Client: The target is a DUF1841 domain-containing protein from Myxococcota.

Target sequence: MTIKDYDVANPPSPEDWLAMDEGARIEAVREAHERTRSPTGQNAIAHATIHVIVESRLAEGHTAVVSAYDRFRAAGIDRHTTIHALASVVTRHIMAVLEQQAAFDQDAADRDFETLDPAAFRRKR

Starting nanobody, numbered sequentially along the chain: QVKLEESGGGLVQAGGSLRLSCAASGSTSSILVMGWFRQAPGKEREFVADIRWADNETYYADSVKGRFTIYRDNYKNTVYLQMNSLKPEDTAVYYCNALRLLKLRDYWGQGTQVTVSS

Here is the predicted structure of the unmutated complex.
Amino acid sequence: MTIKDYDVANPPSPEDWLAMDEGARIEAVREAHERTRSPTGQNAIAHATIHVIVESRLAEGHTAVVSAYDRFRAAGIDRHTTIHALASVVTRHIMAVLEQQAAFDQDAADRDFETLDPAAFRRKR
Amino acid sequence: QVKLEESGGGLVQAGGSLRLSCAASGSTSSILVMGWFRQAPGKEREFVADIRWADNETYYADSVKGRFTIYRDNYKNTVYLQMNSLKPEDTAVYYCNALRLLKLRDYWGQGTQVTVSS
């Protein structure tokens, strides 16, 4: 299954997303950021990879991530901002692994998803 | 899935050297970091060394700095741990570890015994 025009506002179904090869997911998100001129910083592949992690966790039904997503959406936060807020948690925990020479702590990441505050993010309608 | 296969453990006298290898196979895309942890009997598993896939930066526990060197094969998903000036306190089961970024999951090998005799 190939996703030609990934759109963060209108994602593919969980089934279609999860049937996609992982490399293809990264390339689809990278192309979407390029198409919309979205800022990705110094490493477009790394940025796209974090985005894919969040989308894949949502498609898989990961409880803490889905709960945070629903909380943000219920608070009126647009999907793009919601995905990037969830991505900020992922980034923090990846950096902790790198800085602390520790295995990835799934429970700590889940706690941070559960406490992520929609009020800290700008609202746009 | 990622499978990690360690080799190179064994018995060595204090002051000696060993080289551990760990080969990753299976779904090895998006490896963020690979490295080694060790566990001595009755103790908690502890970090030894790792190497970052993106830039090949290496990090070591203080107890092994200057004695151990971690490096990778640029053409394979394989890491090596060169262990020099071995001490009896280095005796442990050494576990290979890899973190895949896309899965946010650590994968562990079965472990290889290193025994350093006085």

Consultant: Every structure and change in binding discussed here is a computer prediction, not a measurement.

Client: What does R100→H do in the binder's CDR3?

Consultant: Predicted binding is stronger, making this the current lead. R100 forms a salt bridge with the target's E22, whereas histidine only grazes that residue, so the contacts don't explain the gain.

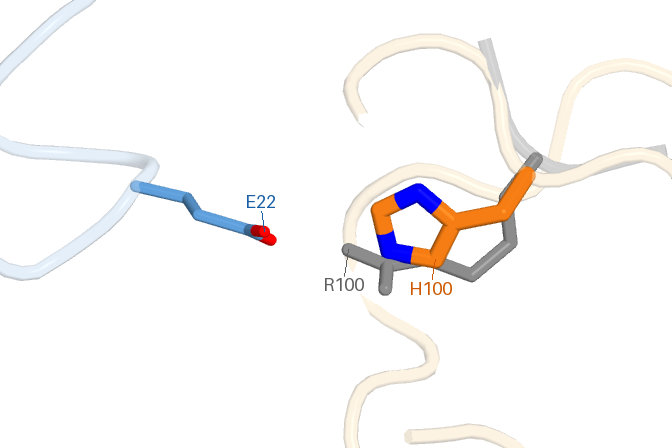
R100→H beside target E22, with the old side chain gray, the new one orange and target residues blue. The close-ups each come from a single predicted structure, whose polar contacts are dashed; the text follows the consensus of the predictions, so the two can differ.

Client: And L102→M, further along that loop?

Consultant: It weakens predicted binding, so leucine stays. Leucine rests against the target's E22, I26, T49 and V52, while methionine keeps only E22 and V52. The binder also loses K103's salt bridge to E22 and L104's contact with R57. A branched side chain may seat the loop better than a flexible, unbranched one.

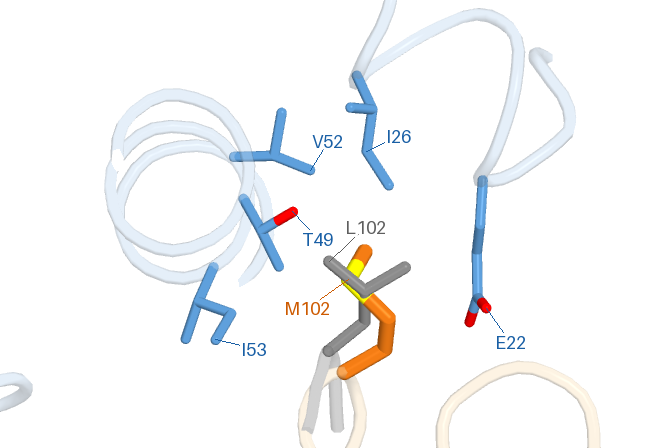
L102→M with target E22, I26, T49, V52 and I53.

Client: How about D106→I, near the end of CDR3?

Consultant: Predicted binding is far weaker, and the edit is dropped. Aspartate touches the target's A103 and hydrogen-bonds to the backbone of F104. The isoleucine variant has no reliable pose to inspect, but its side chain cannot form hydrogen bonds, a plausible cause.

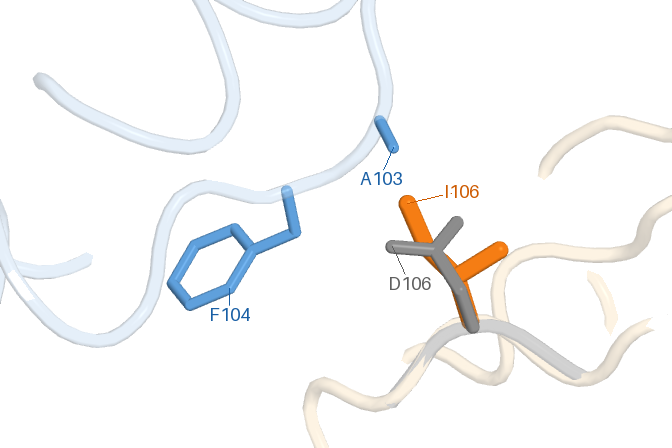
D106→I near target A103 and F104, with the variant laid onto the earlier design's pose.

Client: What if L101→I and D106→T go in together?

Consultant: Predicted binding is about the same, and the current lead stands. In CDR3, I101 keeps leucine's contacts with the target's T49 and I94 but loses I53. T106 preserves both the A103 contact and the bond to F104's backbone. Threonine branches like isoleucine but carries a hydroxyl, suggesting that hydrogen bonding matters more here than charge.

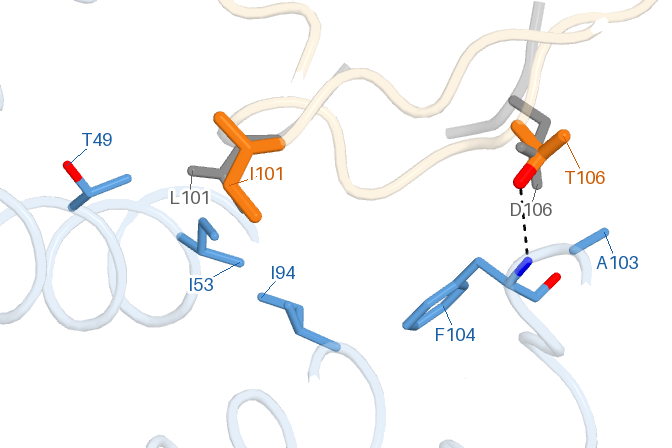
L101→I and D106→T with target T49, I53, I94, A103 and F104.

Client: What happens with L101→A?

Consultant: The prediction is for much weaker binding, so L101 remains. Leucine reaches the target's helical residues T49, I53 and I94; with alanine, no dependable pose emerges. A lone methyl group probably cannot fill this largely hydrophobic patch.

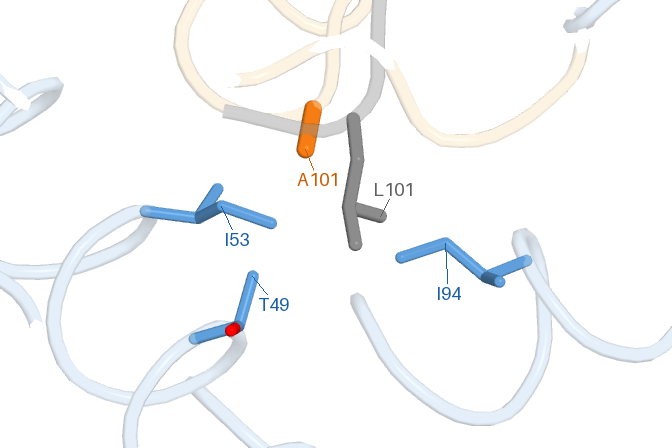
L101→A with target T49, I53 and I94.

Client: And L99→F, also in CDR3?

Consultant: This strengthens predicted binding and joins H100 in the current lead. Leucine touches the target's V97, while phenylalanine reaches F104 as well. The larger ring probably covers more nonpolar surface where that helix meets the following loop.

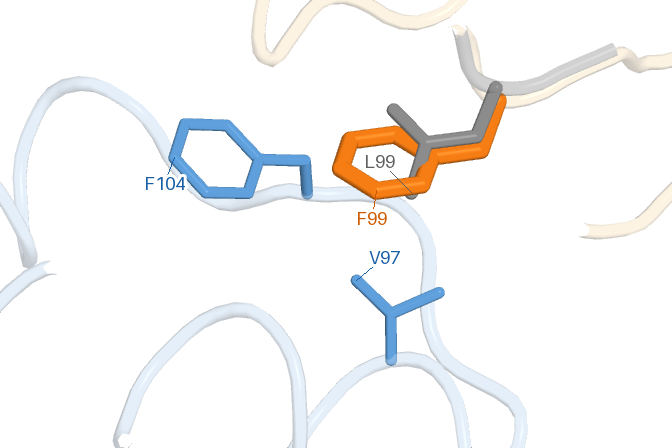
L99→F with target V97 and F104.

Client: How does L104→V in the binder's CDR3 fare?

Consultant: Predicted binding hardly changes, and leucine is retained. It lies against the target's I53, R57, V90, I94 and F104, with a backbone hydrogen bond to R57. The shorter valine gives up V90, I94 and that bond. The binder's F99 picks up I94, which may compensate.

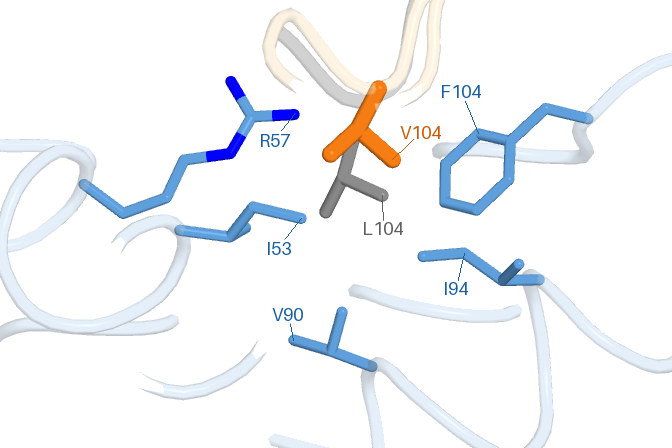
L104→V with target I53, R57, V90, I94 and F104.

Client: What about R52→I in CDR2?

Consultant: Weaker binding is predicted, so arginine stays. It leans on the target's L98 and hydrogen-bonds to its backbone, whereas isoleucine only brushes L98. Although that neighbour is hydrophobic, arginine's reach and polar tip seem to suit the spot better.

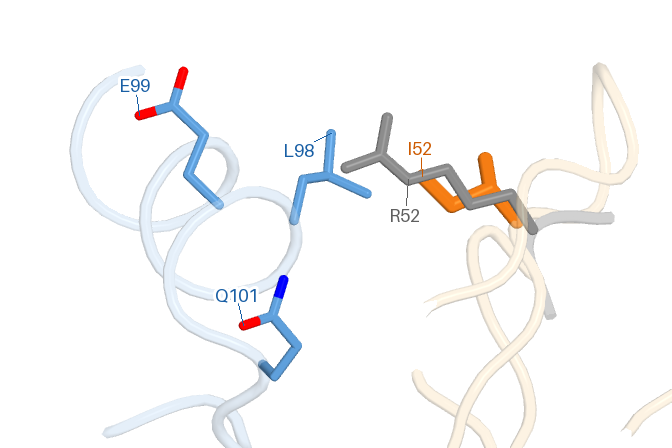
R52→I with target L98, E99 and Q101.

Client: Suppose L32→R in CDR1 is paired with L104→W in CDR3?

Consultant: Predicted binding holds roughly level, and neither edit is kept. L32 touches the target's L98, but arginine finds no stable partner. Tryptophan retains the target's I53, V90, I94 and F104, loses R57, and extends to A109 and F113. The binder's F37 and D106 lose A102 and A103, respectively. There appears to be room for a big ring, though gains and losses may cancel.

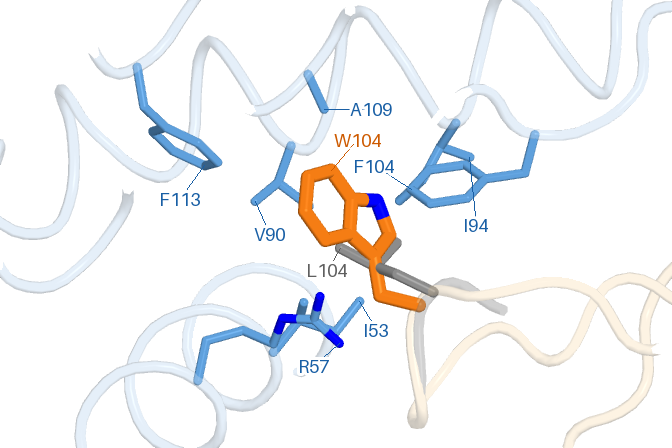
L104→W with target I53, R57, V90, I94, F104, A109 and F113.

Client: And D50→F in CDR2 with D106→N in CDR3?

Consultant: Together they give stronger predicted binding, and both enter the current lead. D50 scarcely reaches the target's Q101, while phenylalanine settles against it. N106 keeps the hydrogen bond to F104's backbone, though it loses aspartate's packing against A103 and F104, and the binder's L32 leaves L98. Better coverage of Q101 or shedding negative charge could help, but neither edit can be credited alone.

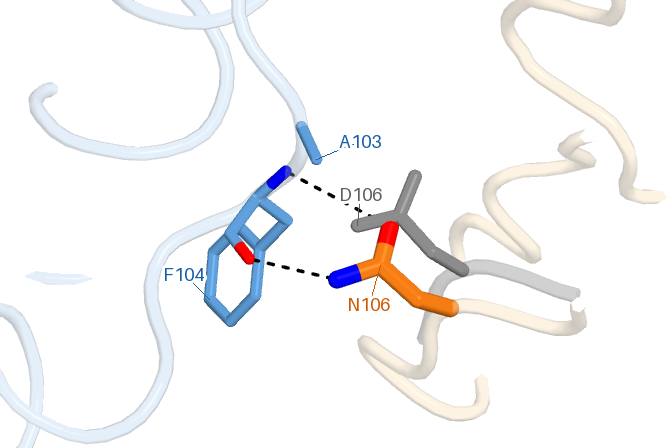
D106→N with target A103 and F104.

Client: What comes of L102→T with L104→I?

Consultant: Predicted binding weakens, so both CDR3 leucines stay. L102 now contacts the target's E22, I26 and I53, and its backbone bonds to R57; threonine offers only a hydrogen bond to E22. I104 trades V90 for R57. The binder's K103 loses its backbone bond to R57, while L32 regains L98. Lost hydrophobic contact at 102 is a plausible cause, but the edits aren't separated.

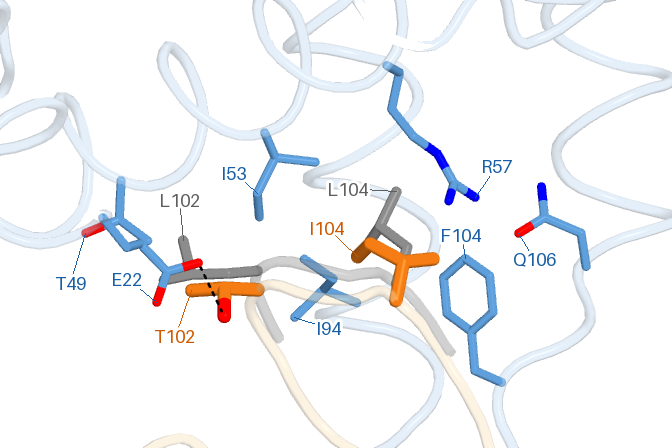
L102→T and L104→I with target E22, T49, I53, R57, I94, F104 and Q106.

Client: And L102→N with L104→V?

Consultant: This pair is also predicted to bind more weakly and is set aside. Asparagine merely skims the target's E22, I26, T49 and I53. Valine loses V90 and I94 but gains a backbone bond to R57, while the binder's F99 and L32 pick up I94 and L98, respectively. Since L104→V alone made little difference in an earlier lead, suspicion falls on the polar residue at 102.

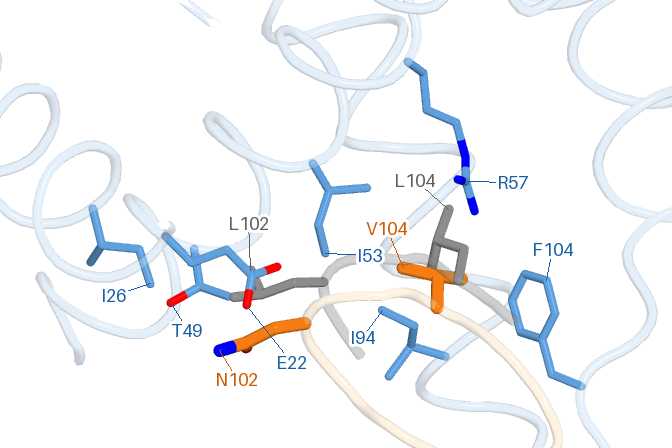
L102→N and L104→V with target E22, I26, T49, I53, R57, I94 and F104.

Client: What does K103→Y do in CDR3?

Consultant: It leaves predicted binding about where it is, and lysine stays. K103 makes a salt bridge with the target's E22 and a backbone bond to R57. Tyrosine loses these but lies against E22 and hydrogen-bonds to it, apparently a fair substitute for the charge pair.

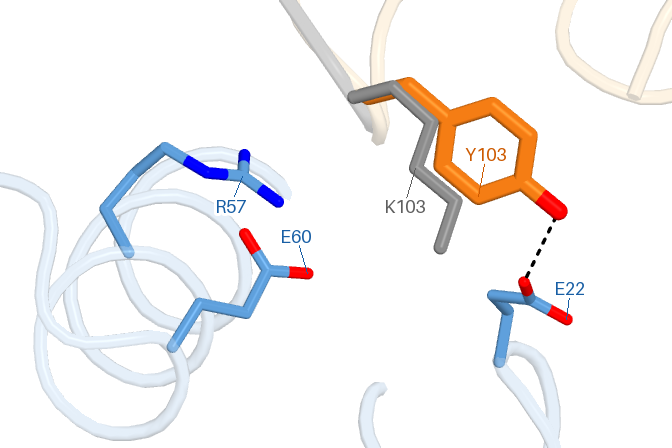
K103→Y with target E22, R57 and E60.

Client: How about Y59→E in CDR2?

Consultant: There is little change in predicted binding, so the current lead keeps tyrosine. Its ring rests on the target's Q101, which glutamate hardly reaches, while the binder's L32 regains L98. With binder F47 and F50 also meeting Q101, this ring may be dispensable.

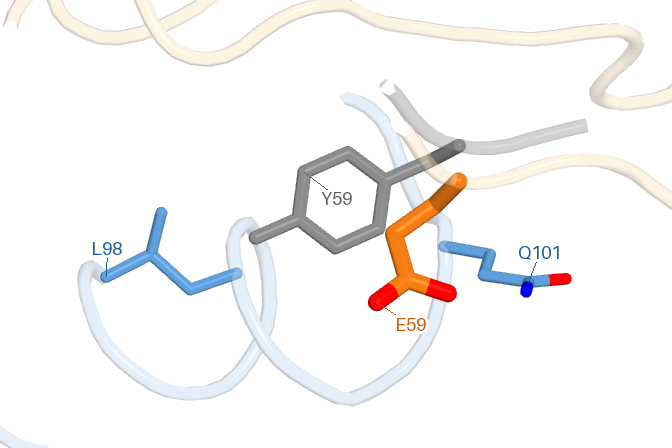
Y59→E with target L98 and Q101.

Client: And N106→L in CDR3?

Consultant: Predicted binding is much weaker, so asparagine remains. The hydrogen bond to the target's F104 backbone disappears, and leucine sits against Q101 instead. The pose shifts: the binder's F37 moves from A102 and A103 to Q101, F99 gains I94, L101 gains A46, and K103 loses its bond to R57. As with isoleucine, a nonpolar side chain seems unable to hold this end of the loop in place.

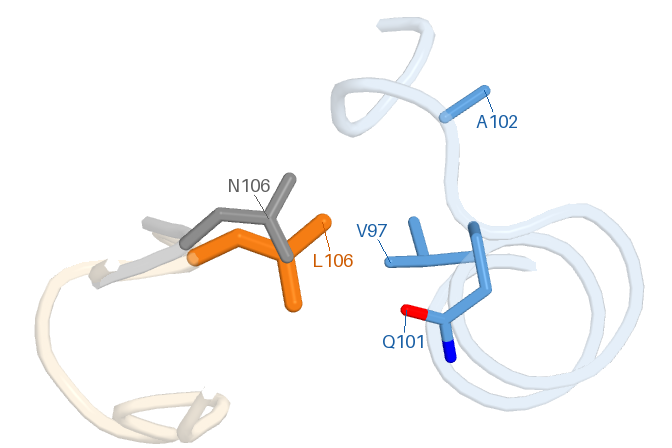
N106→L with target V97, Q101 and A102, with the old binder laid onto the new pose.

Client: Which design comes out best overall?

Consultant: The one carrying D50→F, L99→F, R100→H and D106→N. Its predicted binding is far stronger than the starting nanobody's, and confidence in the modelled interface is moderate.

Final sequence: QVKLEESGGGLVQAGGSLRLSCAASGSTSSILVMGWFRQAPGKEREFVAFIRWADNETYYADSVKGRFTIYRDNYKNTVYLQMNSLKPEDTAVYYCNAFHLLKLRNYWGQGTQVTVSS

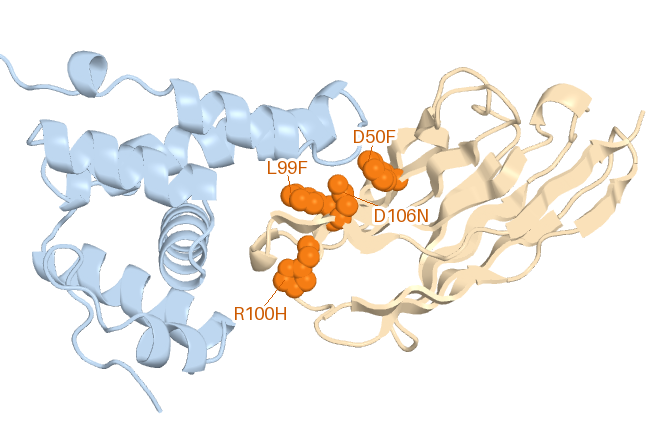
The whole final complex, with the target pale blue, the binder pale orange and side chains that differ from the start as orange spheres.

Client: What does this target want from a binder?

Consultant: The predictions favor a hydrophobic CDR3 against the target's helices: phenylalanine at 99 for V97 and F104, a leucine-sized residue at 101 for I53 and I94, and leucine at 102 for I26 and I53. Binder position 104 meets nonpolar surface too, but tolerates a range of sizes. Position 106 needs a side chain that can hydrogen-bond to the target's F104 backbone, as aspartate, threonine and asparagine do.

Near the target's E22, histidine is favored over arginine at 100, and either lysine or tyrosine serves at 103. The binder's R52 is worth keeping beside L98, while its aromatic F37, F47, F50 and W108 cover the target's loop from Q101 to A103. The predictions argue against alanine at 101, methionine or small polar residues at 102, isoleucine at 52 and, especially, isoleucine or leucine at 106.